# Interface substitutions in a minibinder against FlhA

The starting design was an 89-residue helical minibinder modelled against the flagellar biosynthesis protein FlhA of *Paracoccus alkanivorans*.

Target sequence: MEALQLHPAWEAEFVKSDGETGRGGGGAITPALSGKLTEAVRKALAENLSSRVVILAPDHRRRMIRAVLASNGIATPVIGLEEVDTSADLHLAGTVQAA

Starting design: SRPGETLEERIERIKLEAKLIQAAVEIVIDPSDREEKIKKLAEIIKKMSKEDVRRIVKDTEKVLDSLTPEEREAMEEGLKIILEVLEAL

Here is the predicted structure of the unmutated complex.
């Protein structure tokens, strides 16, 4: 199974959105940030030739990221970092860059 | 990024790196309980090498140009706090 890691720097963008809205957790992000995340995921997917890939994200961001991707037609699963079974055959194939 | 680093060790490092950034920005965005939040940040930094902390700060600085002015201000202050705590340890 191939995985794309969400770069840690995304936390800077997500935490600010949380504080600004007061209800940013779970999917209340701006359209601009939603678009930025979607395009970064598309770029990372295009750079990975595997047809079976997942996205690794911090557990508390998983639901929001899944929702943003679903609303933009991206079916790629999102798995929380705490959910990773490190005994499994998992290969970190790339990173979803924040820049 | 380390020779001989297992998948488990790499996942734990990635978790700490995300928590580091999150903790620092939360201090900036919500000043309530500041002393407790700084202690939490320090505990995260203690679990990391100084090299790793400085590397994550540098990597995060690379995204500043892509942020809105408000996001940039918060992130810059958060990164400054990380470095100040690191130097105090």
């Amino acid at each position: 199974m191939e995985a794309l890691q969400l770069h840690p720097a995304w936390e800077a963008e997500f935490v600010k959105s949380d504080g600004e809205t007061g209800r940013g957790g779970g999917g209340a992000i701006t359209p601009a940030l939603s678009g930025k995340l979607t395009e970064a995921v598309r770029k990372a997917l295009a750079e990975n030739l595997s047809s079976r890939v997942v996205i690794l994200a911090p557990d508390h961001r998983r639901r929001m990221i899944r929702a943003v991707l679903a609303s933009n037609g991206i079916a790629t699963p999102v798995i929380g970092l705490e959910e990773v079974d490190t005994s499994a055959d998992l290969h970190l194939a790339g990173t979803v860059q924040a820049a | 990024s380390r020779p001989g680093e297992t998948l488990e060790e790499r996942i734990e490092r990635i978790k700490l790196e995300a928590k580091l950034i999150q903790a620092a920005v939360e201090i900036v965005i919500d000043p309530s309980d500041r002393e407790e939040k700084i202690k939490k940040l320090a505990e995260i930094i203690k679990k990391m090498s100084k090299e790793d902390v400085r590397r994550i700060v540098k990597d995060t600085e690379k995204v500043l140009d892509s942020l809105t002015p408000e996001e940039r201000e918060a992130m810059e202050e958060g990164l400054k706090i990380i470095l100040e705590v690191l130097e105090a340890l």

Binder helix 1 formed most of the interface, running from target Thr86 and Leu92, past Leu81 and Glu82, to the target helix bearing Pro8, Ala12 and Val15. Helices 3 and 4 added contacts on and around that helix. All structures and effects on binding described here were predicted computationally, not tested in a laboratory.

Each design was built from and compared with the baseline, the best design up to that point. Residues belong to the binder unless assigned to the target.

## 1. Glu17→Phe

Glu17, in helix 1, rested against target Pro8. With phenylalanine there, the design was far inferior by the score and could not be placed reliably. The ring may have been too bulky or too nonpolar for this site.

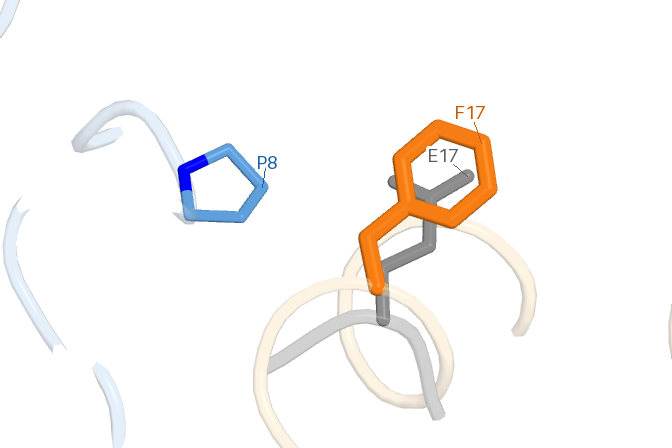
Glu17→Phe beside target Pro8, with the old side chain in gray, the new in orange and the target in blue. These views use one predicted model apiece and draw its polar contacts as dashes; the text follows the consensus of the predictions, so the two can differ.

## 2. Leu7→Gly/Thr60→Met

Leu7 in helix 1 touched target Thr86 and Leu92, while Thr60 in helix 3 touched target Ala9. The pair proved far inferior, leaving the binding mode uncertain. Glycine may have loosened the helix, or methionine crowded the interface.

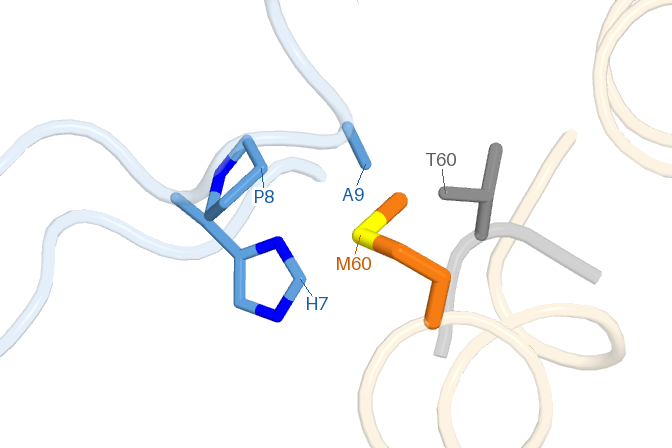
Thr60→Met near target His7, Pro8 and Ala9.

## 3. Asp59→Asn

Asp59, in helix 3, lay against target His7. By the score, its amide counterpart was far inferior, and no dependable complex emerged. Because the two side chains are similar in size, charge or hydrogen-bonding pattern probably mattered.

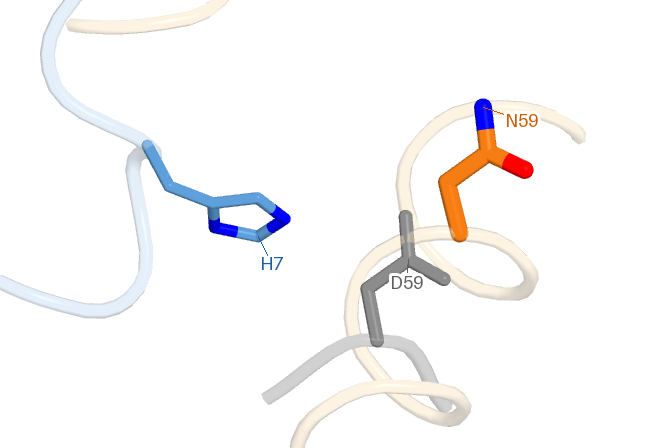
Asp59→Asn beside target His7.

## 4. Glu8→Leu/Met75→Lys

Glu8 in helix 1 contacted target Thr86, and Met75 in helix 4 contacted target Ala12. This design was also far inferior, with no trustworthy placement. Putting a charge at the nonpolar methionine contact may have been costly, although neither substitution was tested alone.

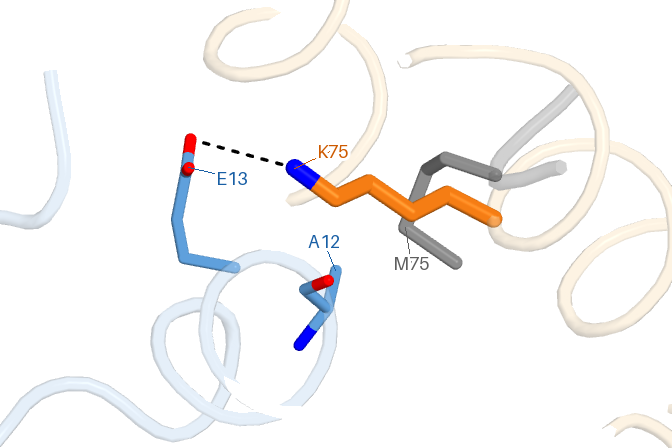
Met75→Lys near target Ala12 and Glu13.

## 5. Thr68→Glu/Glu71→Ala

Thr68, in the loop before helix 4, grazed target Lys16, against which Glu71 of helix 4 packed. The design was far superior by the score and became the baseline.

Glu68 formed a salt bridge with target Lys36 and a backbone hydrogen bond with target Glu13, despite the two glutamates' like charges. Ala71 also met target Glu13, and helix 1 contacts shifted around target Pro8, Ala12 and Val15. Relocating the acid may have suited the local charges, but the substitutions' separate contributions were unresolved.

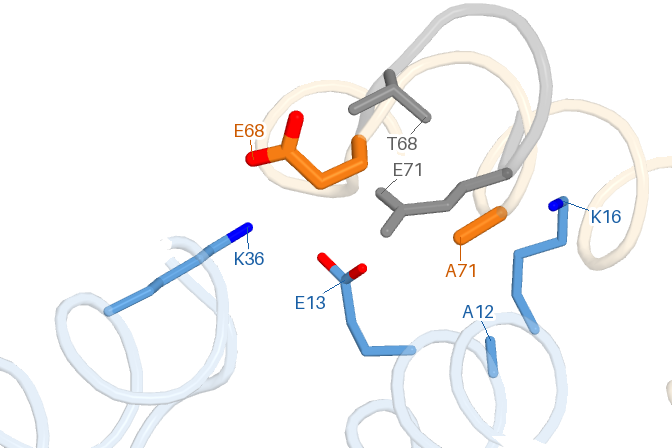
Thr68→Glu/Glu71→Ala with target Ala12, Glu13, Lys16 and Lys36.

## 6. Asp59→Val/Glu70→Lys

Asp59 now only brushed target His7, and Glu70 in helix 4 formed a salt bridge with target Lys16, near target Glu20. Replacing both gave a far inferior design without a credible pose. Lys70 may have repelled target Lys16, although design 3 suggested that losing Asp59 could suffice.

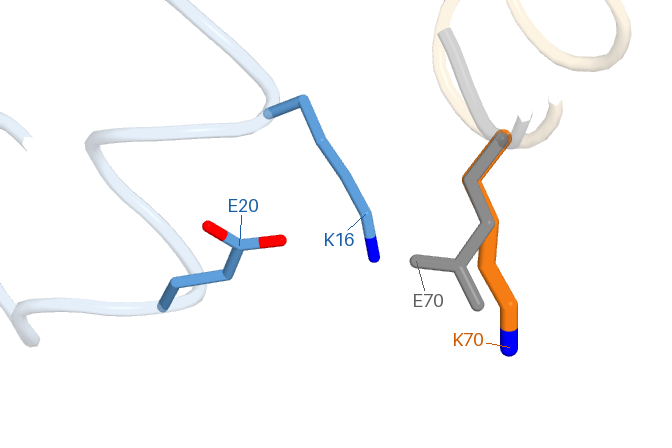
Glu70→Lys near target Lys16 and Glu20.

## 7. Ile11→Lys

Ile11, in helix 1, packed against target Val84. Lysine was far inferior by the score. It hydrogen-bonded to the backbone of target Leu81 and Val84, while Lys15 lost its packing against target Leu81 and Glu82. In this background, the neighboring lysines may have competed for one patch.

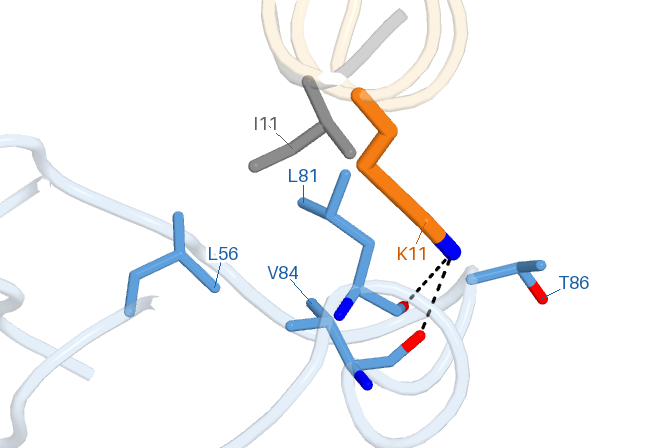
Ile11→Lys with target Leu56, Leu81, Val84 and Thr86.

## 8. Glu68→Ala/Glu70→Tyr

Glu68 and Glu70 paired with target Lys36 and Lys16, respectively. Without them the design was far inferior, and its position on the target was uncertain. Lost charge complementarity was a plausible cause, though not attributable to either position alone.

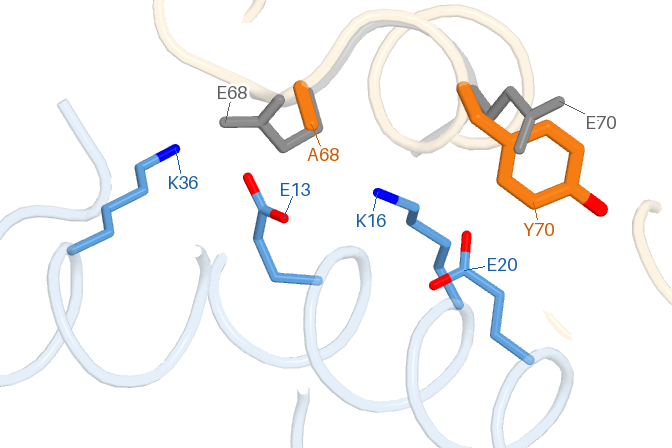
Glu68→Ala/Glu70→Tyr with target Glu13, Lys16, Glu20 and Lys36.

## 9. Glu8→Leu/Leu67→Gln

Glu8 touched target Thr86, and loop residue Leu67 lay against target Glu13. The score rated this combination far inferior. Both contacts persisted, and Gln67 added a hydrogen bond to target Glu13. Packing elsewhere was both gained and lost, so the contacts offered no clear explanation.

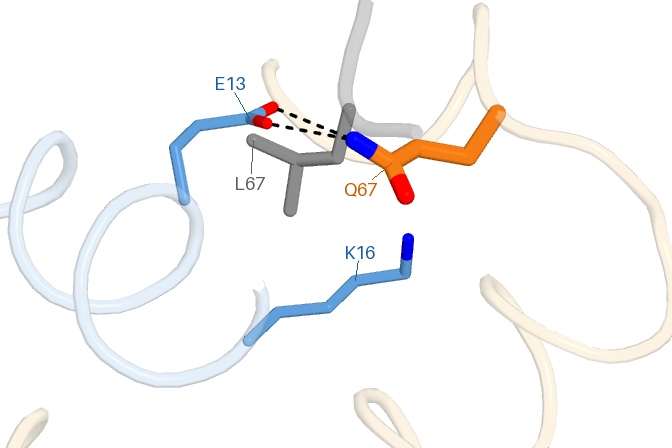
Leu67→Gln near target Glu13 and Lys16, with the old binder superimposed on the new pose.

## 10. Leu7→Asn

Leu7 rested on target Thr86. Asparagine was inferior by the score. It hydrogen-bonded to the backbone of target Ala88 and Leu90, but farther along helix 1, Ile21, Glu26 and Ile29 lost contact with target Glu11, Val15 and Lys16, respectively. Anchoring one end of the helix may have unsettled the other.

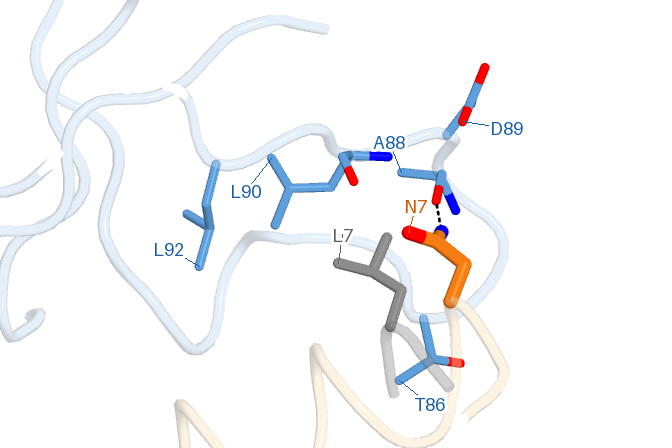
Leu7→Asn with target Thr86, Ala88, Asp89, Leu90 and Leu92.

## 11. Glu26→Asp

Glu26, in helix 1, leaned on target Val15. Shortening it yielded an inferior design. Asp26 scarcely reached that valine, suggesting that glutamate's extra methylene had supplied useful packing.

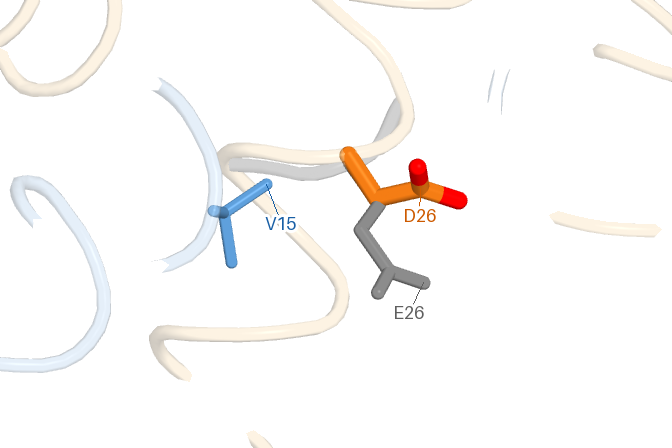
Glu26→Asp beside target Val15.

## 12. Ala18→Pro

Ala18, midway along helix 1, made only glancing contact with target Pro8, Glu11 and Pro58. Proline was superior by the score and was carried forward.

Pro18 packed against target Pro58, Glu17 gained a hydrogen bond to target Gln5, and Lys19 formed a salt bridge with target Glu82. Proline usually destabilizes helices, but here its compact ring may have filled a small gap or adjusted the helix's path.

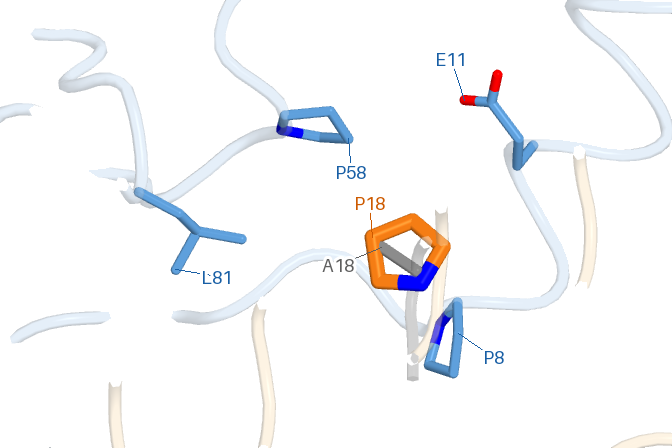
Ala18→Pro with target Pro8, Glu11, Pro58 and Leu81.

## 13. Leu7→Asn

In the baseline carrying Pro18, Leu7 touched target Thr86 and Leu90. This time asparagine was superior, and the design became the baseline.

Asn7 and Arg10 hydrogen-bonded to the backbone of target Ala88 and Leu90, respectively, and Ile11 gained packing against target Thr86 and Ala88. Only Pro18 distinguished this sequence from design 10, so the proline may have let the helix engage this loop at less cost elsewhere.

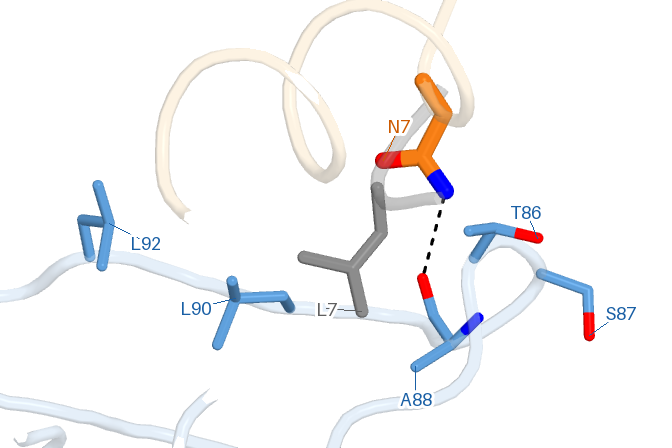
Leu7→Asn with target Thr86, Ser87, Ala88, Leu90 and Leu92.

## 14. Asn7→Lys/Thr60→Val

Asn7 bonded to the backbone of target Ala88, while Thr60 skimmed target His7 and Ala9. The design was comparable by the score, and the baseline stood. Lys7 lost the hydrogen bond and Val60 packed against target Ala9. These effects may have cancelled, or both may have been small.

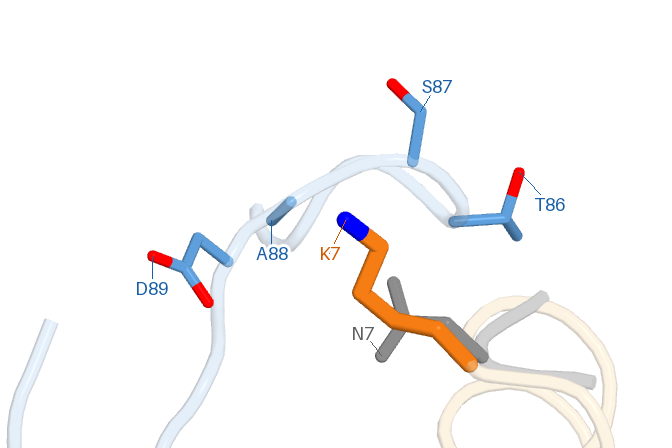
Asn7→Lys near target Thr86, Ser87, Ala88 and Asp89.

## 15. Arg10→Lys/Glu68→Asp

Arg10 in helix 1 bonded to the backbone of target Leu90. Glu68 contacted target Glu13 but no longer bridged to target Lys36. The result was about level with the baseline and was not retained. Both replacements kept the charges and hydrogen bonds, which probably explained the tolerance.

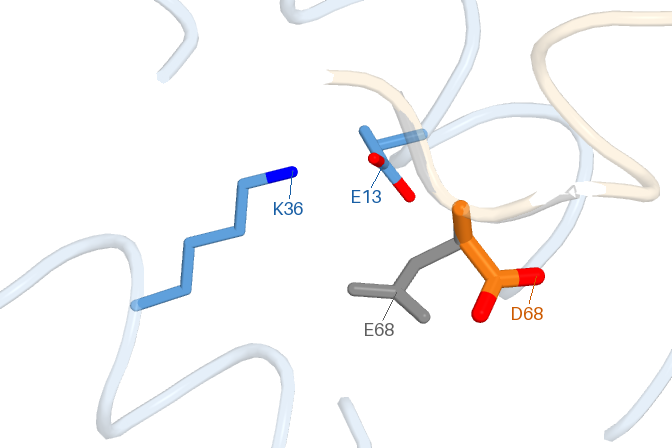
Glu68→Asp near target Glu13 and Lys36.

## 16. Pro18→Met

Pro18 sat against target Pro58. Methionine was far inferior by the score. It reached target Pro58 and Leu81, but Ile11, Glu17 and Ile21 lost packing against target Ala88, Pro8 and Glu11, respectively. The longer side chain, or the loss of proline's backbone constraint, may have shifted helix 1.

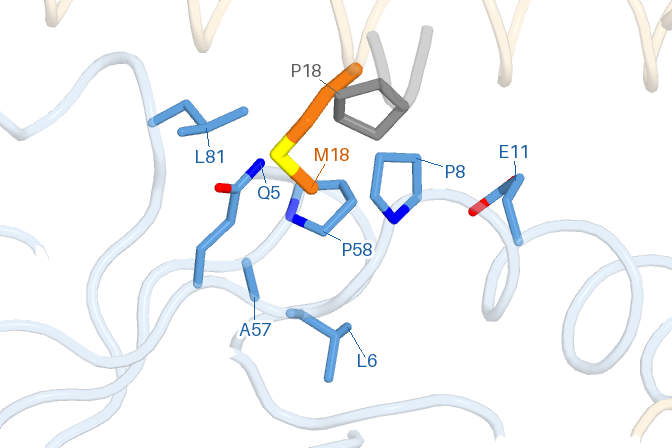
Pro18→Met amid target residues including Pro8, Glu11, Pro58 and Leu81.

## 17. Arg10→Met/Ile11→Lys

Arg10 bonded to the backbone of target Leu90, and Ile11 nestled among target Val84, Thr86, Ala88 and Leu90. The score was essentially unchanged, and the baseline was kept.

Met10 packed against target Leu90 and Leu92, while Lys11 hydrogen-bonded to the backbone of target Asp85, Thr86 and Ala88. These partners differed from those in design 7, so Met10 or the intervening substitutions may have helped accommodate the lysine.

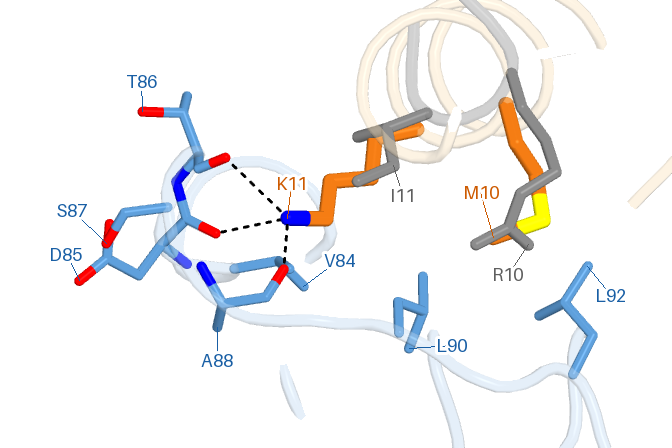
Arg10→Met/Ile11→Lys with target Val84 through Ala88, Leu90 and Leu92.

## Resulting design and target preferences

Design 13 was the best overall, carrying Leu7→Asn/Ala18→Pro/Thr68→Glu/Glu71→Ala. It was far superior to the starting design by the score, and its interface was predicted with confidence.

Final sequence: SRPGETNEERIERIKLEPKLIQAAVEIVIDPSDREEKIKKLAEIIKKMSKEDVRRIVKDTEKVLDSLEPEAREAMEEGLKIILEVLEAL

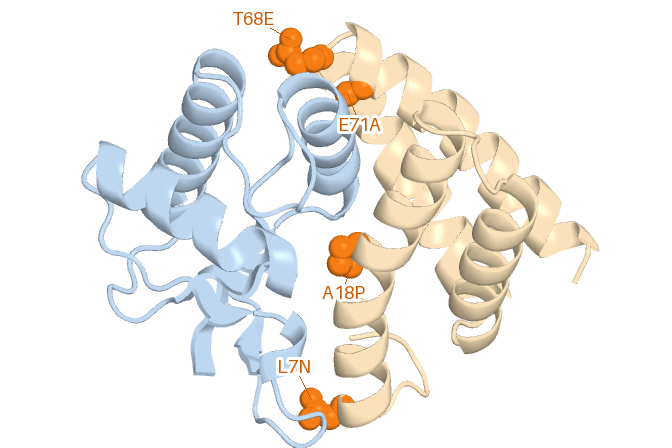
The final complex, with the target in pale blue, the binder in pale orange and side chains differing from the start as orange spheres.

The predictions favored a helix 1 seated along its whole length, with nonpolar Ile11, Ile14, Ile21, Val25 and Ile29 against the target. They preferred compact proline at position 18, facing target Pro58, and, only with that proline present, asparagine over leucine at 7, bonding to the target backbone. Near target Lys16 and Lys36, they favored acidic residues at 68 and 70 together with alanine at 71, although these positions were only changed in pairs of substitutions.

The predictions disfavored phenylalanine in place of Glu17, methionine at 18, shortening Glu26 and neutralizing Asp59. Lysine at 11 was tolerated in just one of two backgrounds. Extra hydrogen bonds did not by themselves improve predicted binding, and their value appeared to depend on how the rest of helix 1 sat.